Substitutions in a nanobody against the toxin RelE

The target is the addiction module toxin RelE from Verrucomicrobiota.

Target sequence: MRLTPAPDRHNLCRVRVIKEKFLREAAPAKSKAGKWLLTWIAVVKNADWRSIRDVRATYPSADPVKVASGRMVTIFNVCGNDFRLITAIHYDKQRLYTLRFMTHADYSKNDWKKEL

Starting nanobody, numbered sequentially along the chain: QVKLEESGGGSVQTGGSLRLTCAASGRISSLNIMGWFRQAPGKEREFVSGIFILAGMTGYADSVKGRFTISRDNAKNTVDLQMNSLKPEDTAIYYCAAERPSLYPGSEDEFDYWGQGTQVTVSS

Folding the sequences together gives this model.
Amino acid sequence: MRLTPAPDRHNLCRVRVIKEKFLREAAPAKSKAGKWLLTWIAVVKNADWRSIRDVRATYPSADPVKVASGRMVTIFNVCGNDFRLITAIHYDKQRLYTLRFMTHADYSKNDWKKEL
Amino acid sequence: QVKLEESGGGSVQTGGSLRLTCAASGRISSLNIMGWFRQAPGKEREFVSGIFILAGMTGYADSVKGRFTISRDNAKNTVDLQMNSLKPEDTAIYYCAAERPSLYPGSEDEFDYWGQGTQVTVSS
Repeated sequence: MRLTPAPDRHNLCRVRVIKEKFLREAAPAKSKAGKWLLTWIAVVKNADWRSIRDVRATYPSADPVKVASGRMVTIFNVCGNDFRLITAIHYDKQRLYTLRFMTHADYSKNDWKKEL
Repeated sequence: QVKLEESGGGSVQTGGSLRLTCAASGRISSLNIMGWFRQAPGKEREFVSGIFILAGMTGYADSVKGRFTISRDNAKNTVDLQMNSLKPEDTAIYYCAAERPSLYPGSEDEFDYWGQGTQVTVSS
């Protein structure tokens, strides 16, 4: 007699935002950037992103960039051109990590690119 | 490796103020988020406040909003927590924490670097 496995209620191919609770808690709900971030989290959690093409279908300005480690990151424009959100997206595991959230000025210095 | 050290803890009466400082051994500009957590005896560790280091955006637990202020000082390489209007319920060990910039999967619910903690005691 074999035990029947429980139904897999999580067989939805949706992206998981890692450390989501802390992102939401740290985001200032009253600011434009904070509101954007909270909306972005909701969009990502309902996405089935399998490649950069899927990401760009929702966020046309998303920019895949190779960093010093040799890994690919994906950069989102936040509140137009005010900030950059740098992420690592593991399409095969459906997991997204936020790495850096910075002003456009700091982004343009490229220090993050050398550090990641 | 980033090493974090908390200072500024102590004992105060209800309504008092304390300022906690978290000093980092490495550049905080290389981190994503730094934050403060606290743990009272017999309770789980809880989020208090966090800051996106480069964006300057800050967040707070509901229990401390309007009373606590988190800030960073790039020149001193520190993150501070100004705690005003303290209550006995704020009594806890306060921990500084930071998320490292890692491209590898890690613990989904934990920060990468933690300080040793500093005791805050608020008496009636």

Every structure and change in binding described here comes from computation, and none has been measured.

Q: Step 1 makes the substitutions I33L in CDR1 and E99D in CDR3 of the starting nanobody. What is the effect?

A: The pair is predicted to improve binding and becomes the reference, the best design so far, on which the next step is built and judged. Binder I33 only grazes target L23, whereas L33 packs against the helical target residue F22. The shorter D99 keeps the salt bridge that E99 makes with target K19. A better hydrophobic fit is plausible, but neither substitution is tested alone.

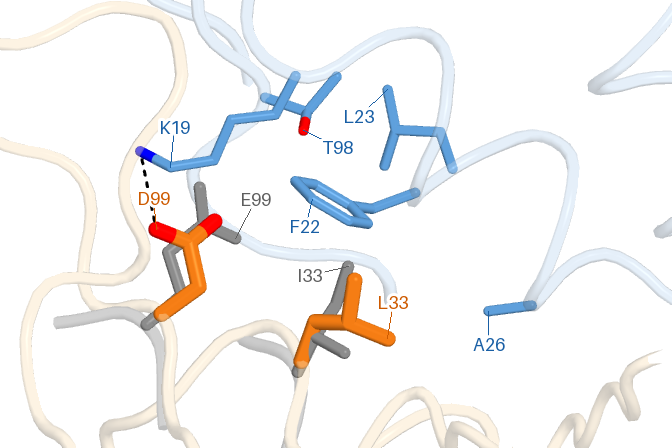
I33L and E99D are shown with old side chains in gray, new ones in orange, and target residues including K19, F22 and L23 in blue. These views use one predicted model apiece and draw its polar contacts as dashes; a bond that most other predictions lack is treated as absent in the text.

Q: Step 2 combines A55S in CDR2 with D99E. How does it compare?

A: It is strongly disfavored by the calculation, and the reference stands. Like alanine, S55 rests on target F83, F101 and M102 and makes a backbone hydrogen bond with F101, while E99 still pairs with target K19. A hydroxyl may be unwelcome in that hydrophobic patch, but these unchanged contacts do not explain so large a drop.

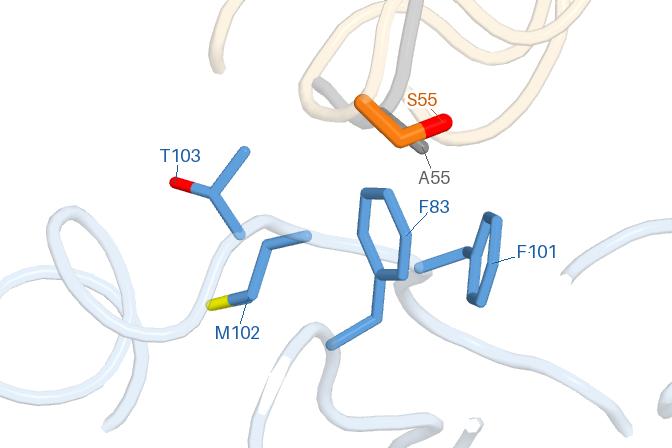
A55S is shown with target F83, F101, M102 and T103.

Q: What does L54S in CDR2 do in step 3?

A: It is predicted to be beneficial and is carried forward. Leucine touches only target M102. Serine keeps that contact and adds hydrogen bonds to the target's T103 backbone and D106 side chain. A small hydroxyl group appears to suit this polar spot, enough to outweigh the backbone hydrogen bonds lost at binder A55 and L103.

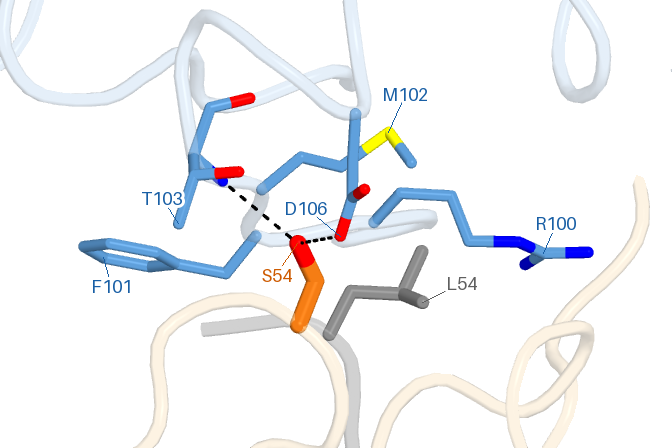
L54S is shown with target M102, T103 and D106.

Q: Step 4 pairs S54L with Y104E in CDR3. What follows?

A: The variant underperforms in silico and is set aside. Leucine cannot make the serine's hydrogen bonds to target T103 and D106. Binder E104 forms a salt bridge with target R71, replacing the tyrosine's packing and hydrogen bond there. The new charge pair apparently does not repay what is given up.

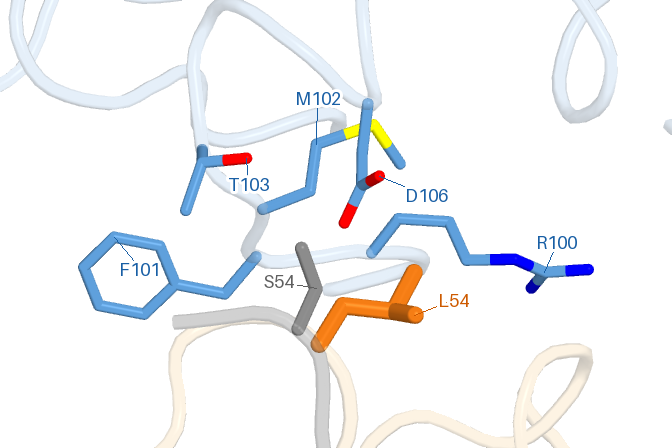
S54L appears beside target M102, T103 and D106.

Q: How do M57L in CDR2 and L103Y in CDR3 fare in step 5?

A: They outperform the reference in silico, and both are kept. Binder L57 sits against target P28, A33 and F101, just as methionine does. Binder L103 contacts target R71, L99 and L116, whereas Y103 lies against R71, A88 and H90 and hydrogen bonds to H90 through its backbone. The ring may cover these strands better, though the credit cannot be divided between the substitutions.

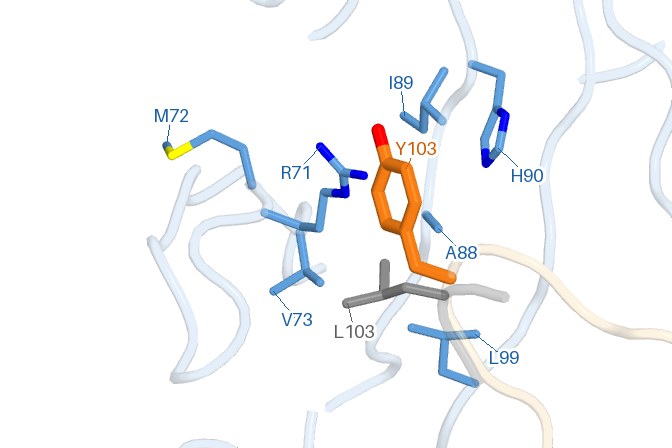
L103Y is shown among target residues including R71, A88, H90 and L99.

Q: Step 6 introduces S30R in CDR1. What is the result?

A: It is predicted to impair binding severely and is not kept. The backbone of binder S30 hydrogen bonds to target R100. Arginine instead reaches target E115 and bonds to its backbone, while binder S54 loses its packing against target D106. A long cationic side chain may be hard to accommodate beside the target's own arginine.

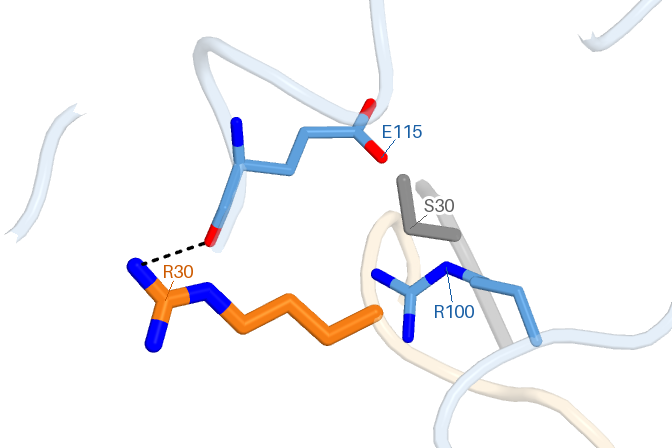
S30R is shown with target R100 and E115.

Q: What happens when step 7 joins S30R with Y104V?

A: The design is expected to be a much weaker binder, so the reference stays. This time binder R30 retains the backbone bond to target R100 while touching E115. Valine gives up the tyrosine's packing against target R71 and H90 for a backbone hydrogen bond to target Y97. Since S30R is very costly alone, the valine's share is unclear from this step.

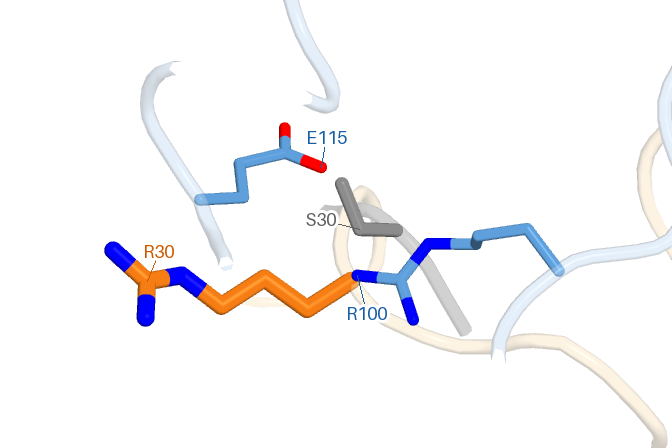
S30R in the paired variant appears beside target R100 and E115.

Q: Step 8 tries S30D. How does an acidic residue do here?

A: The calculation strongly disfavors it, and serine remains. Binder D30 keeps the backbone bond and adds a salt bridge to target R100, but it also sits near the negative target E115. Binder P101 loses its backbone bond to target R100, and binder Y103 its packing against target H90. With both charges present on the target, a small neutral residue may be the easiest fit.

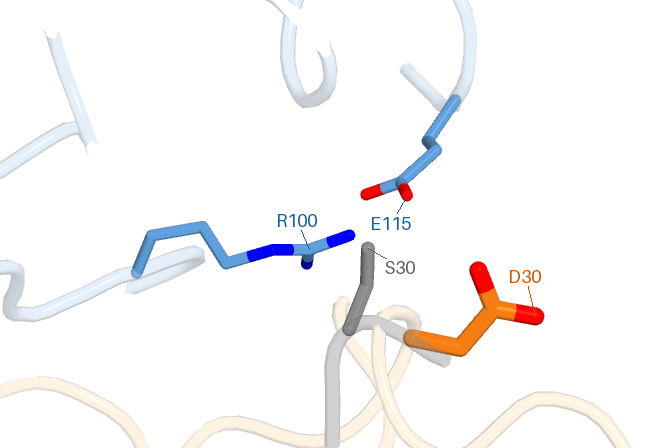
S30D is shown with target R100 and E115.

Q: Step 9 alters adjacent CDR3 residues with Y104V and P105D. What comes of it?

A: The pair is predicted to be highly deleterious and is dropped. Where binder P105 packs against target Y97, aspartate hydrogen bonds to it and forms salt bridges with target K93 and R95. However, V104 leaves target H90 and only brushes R71, and binder E108 loses its hydrogen bond to Y97. The added charge pairs seem not to replace the lost ring packing, or perhaps the rigidity of proline.

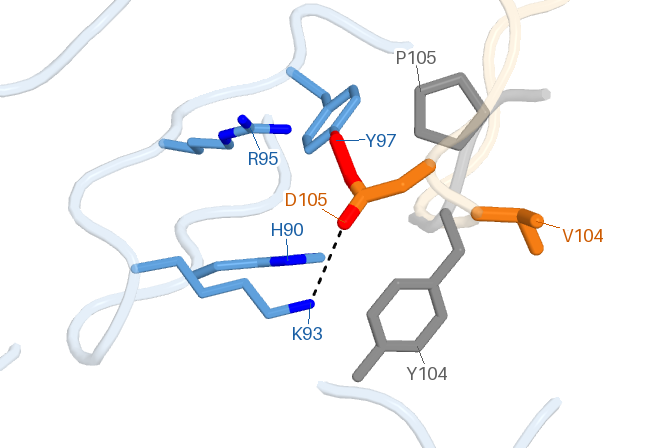
P105D and Y104V are shown with target H90, K93, R95 and Y97, the old binder overlaid on the new pose.

Q: In step 10, Y104V comes with F111E, also in CDR3. How does this compare?

A: It underperforms the reference by a wide margin in silico, and neither substitution is kept. Valine scarcely reaches target R71 and H90. Binder F111 rests against target F22, whereas glutamate leaves that ring and only skims target K19. Losing aromatic packing at separate parts of the interface is a likely cause.

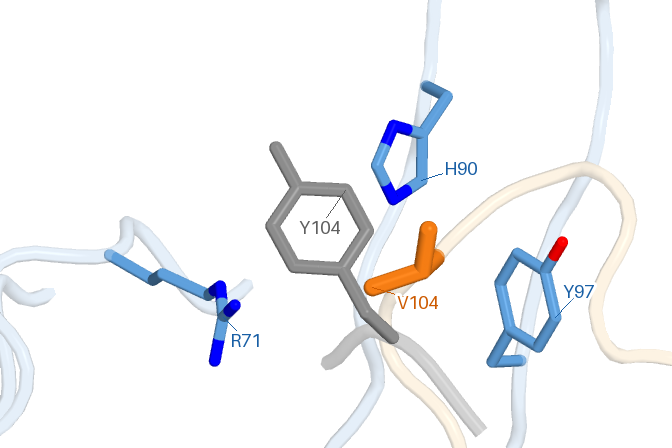
Y104V is shown with target R71, H90 and Y97.

Q: What is the effect of R100L and S102A in the binder's CDR3 in step 11?

A: They are predicted to impair binding greatly, leaving the reference unchanged. Binder R100 and S102 make only glancing contact with target R100 and L99, respectively, and their replacements make no consistent contact. Such small differences do not explain the result, though an effect on loop shape is possible.

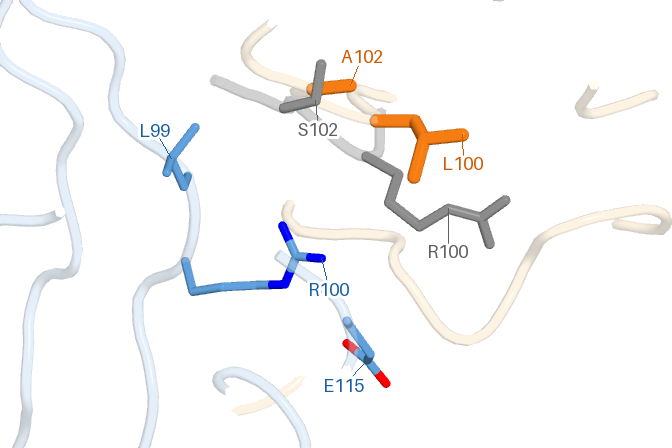
Binder R100L and S102A are shown with target L99, R100 and E115.

Q: Step 12 makes L57G and Y104H. What does the calculation say?

A: It disfavors them heavily, and both are discarded. Glycine has no side chain to fill the space that binder L57 occupies against target P28, A33 and F101. Histidine only grazes target R71 and Y97, without the tyrosine's packing against R71 and H90. Reduced coverage at either site could contribute.

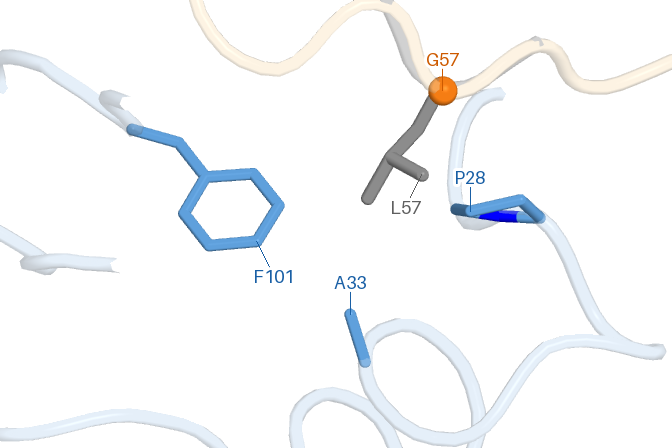
L57G is shown with target P28, A33 and F101.

Q: How does step 13 turn out, with F52I in CDR2 and F111Y in CDR3?

A: A far weaker binder is expected, and the reference holds. In the reference, binder F52 nestles against target L23, A26 and F101, and binder F111 against target F22. The variant cannot be placed reliably on the target, so its contacts are unknown and neither substitution can be singled out.

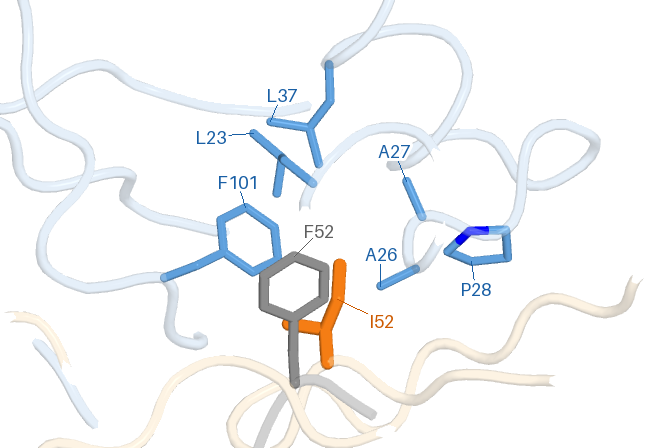
F52I is shown with target residues including L23, A26, L37 and F101.

Q: Step 14 makes Y104V alone. What does it show?

A: The substitution is predicted to be strongly deleterious by itself, so tyrosine stays. Binder Y104 lies against target R71 and H90, while valine finds no lasting contact, and binder P105 also comes away from target Y97. The short, branched side chain probably cannot reach this surface. Y104V could therefore account for the drops in steps 7, 9 and 10, though that does not clear its partners.

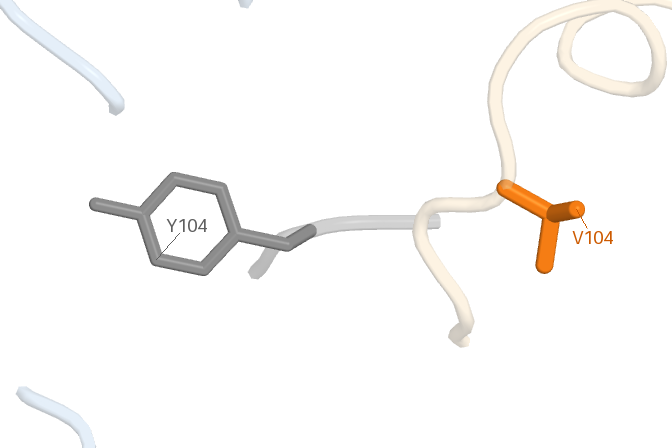
Y104V is shown with the old binder overlaid on the new pose and no target residue near enough to draw.

Q: Step 15 brings in F52M and F111N. How do they fare?

A: They underperform badly in silico and are not retained. Binder M52 keeps contact with target F101 but exchanges L23 and A26 for A27 and L37. Binder N111 loses target F22 without finding another stable partner, and the nanobody shifts on the target. This suggests that one or both phenylalanines help seat it.

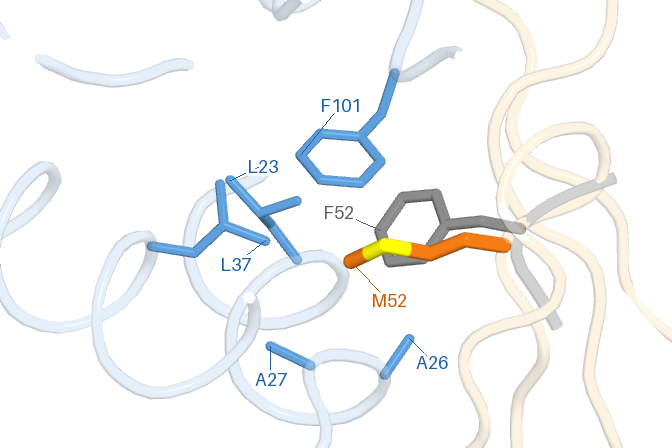
F52M is shown with target L23, A26, A27, L37 and F101.

Q: What happens in step 16, when S54L and L57M restore the starting CDR2?

A: The reversal is predicted to impair binding sharply, so S54 and L57 remain. Binder L54 keeps target M102 but forfeits the hydrogen bonds to T103 and D106, while M57 touches the same target residues as leucine. Together with step 3, this points toward position 54, although a contribution from position 57 is not excluded.

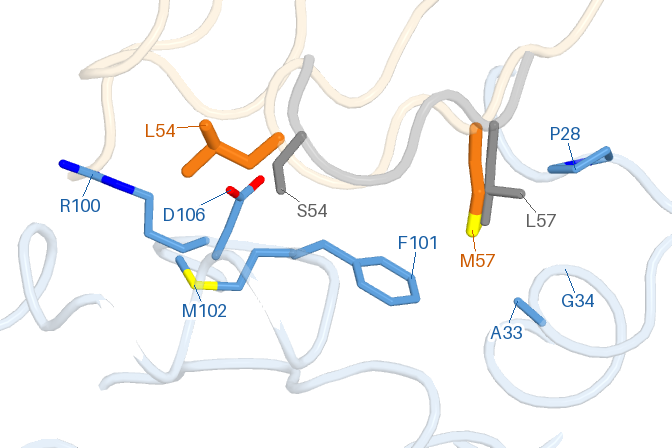
L57M and S54L are shown with target residues including P28, A33, F101, M102 and D106.

Q: Step 17 combines F52N and F111N. What is the outcome?

A: The combination is strongly disfavored by the calculation and is dropped. Small polar amides replace the rings that meet target F22, L23, A26 and F101, and no trustworthy bound arrangement emerges. Asparagine is presumably a poor match for this hydrophobic surface, but there are no dependable new contacts to confirm it.

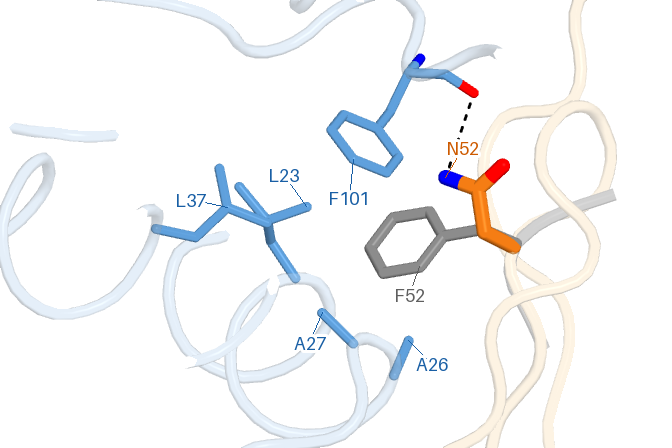
F52N appears with target L23, A26, A27, L37 and F101.

Q: How do T58V in CDR2 and R100Y in CDR3 affect the binder in step 18?

A: They are predicted to be markedly deleterious, and the reference is unchanged. Valine, like threonine, only skims target A26 and P28. Binder Y100 turns a glancing contact with target R100 into packing and hydrogen bonds to target E115, while binder Y103 loses its backbone bond to target H90. That loss may matter, but the contacts do not clearly account for the size of the drop.

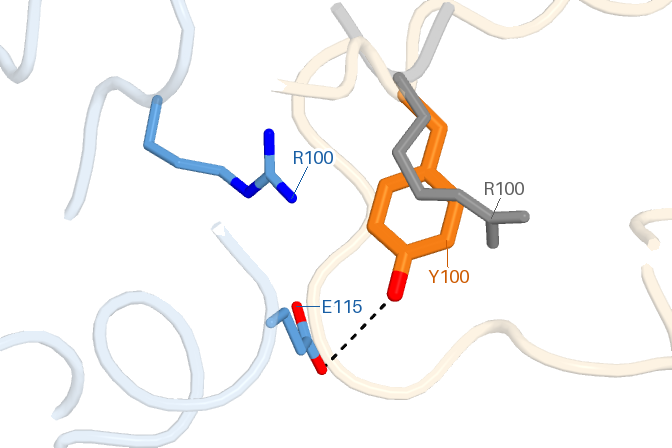
Binder R100Y is shown with target R100 and E115.

Q: Step 19 makes T58W. What does it do?

A: The variant is expected to be a much weaker binder and is not adopted. Despite its size, tryptophan touches target A26 and P28 as lightly as threonine does. In the same loop, binder S54 loses its hold on target D106 and bonds to the T103 backbone through its own backbone instead of its hydroxyl. The bulky ring may act indirectly by disturbing CDR2.

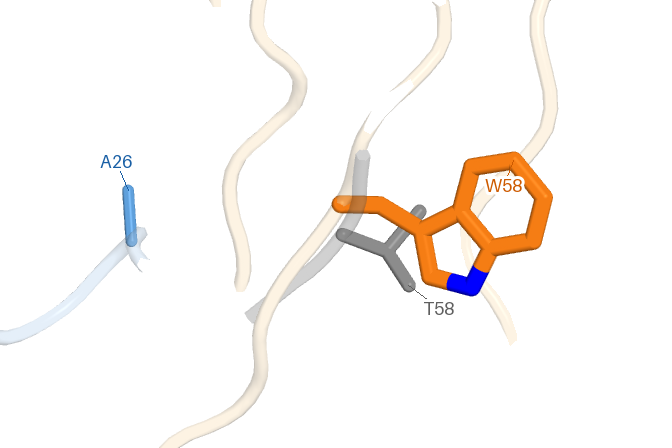
T58W is shown with target A26.

The best design overall is the reference from step 5, carrying I33L, L54S, M57L, E99D and L103Y. It is predicted to bind far better than the starting nanobody, and its interface is modelled with confidence.

Final sequence: QVKLEESGGGSVQTGGSLRLTCAASGRISSLNLMGWFRQAPGKEREFVSGIFISAGLTGYADSVKGRFTISRDNAKNTVDLQMNSLKPEDTAIYYCAADRPSYYPGSEDEFDYWGQGTQVTVSS

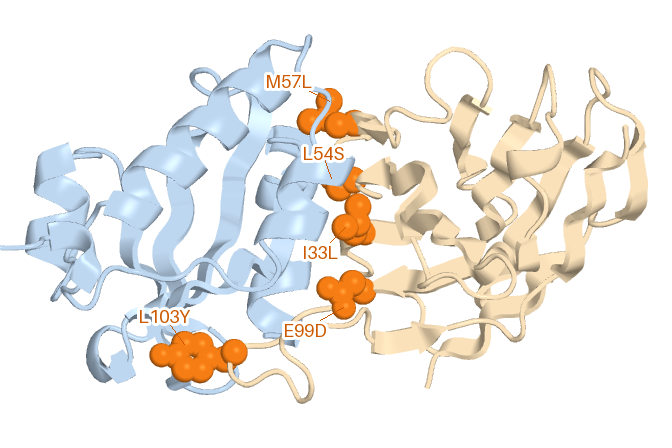
The whole final complex is shown with the target in pale blue, the binder in pale orange, and side chains that differ from the start as orange spheres.

Against this target, the predictions favor hydrophobic cover for the surface around target F22, L23, A26 and F101. Binder F37, F52 and F111 supply rings, with leucines at 33 and 57 and alanine at 55, although these positions are never varied singly. Binder position 54 does better with a small hydroxyl residue that bonds to target T103 and D106, and tyrosines at 103 and 104 suit the strand residues R71 and H90. The evidence for S54 and Y104 is especially direct, since each is tested alone. Acidic binder residues complete the modelled interface, with D99 meeting target K19 and E108 meeting target R16 and R95.

The predictions argue against arginine or aspartate at binder position 30, valine at 104, tryptophan at 58, and replacing F52 and F111 together. They also advise care with binder R100, which hardly touches the target yet is replaced only in strongly disfavored variants. A new salt bridge is no assurance of better predicted binding here: the favored design keeps its aromatic packing and the hydrogen bonds of S54.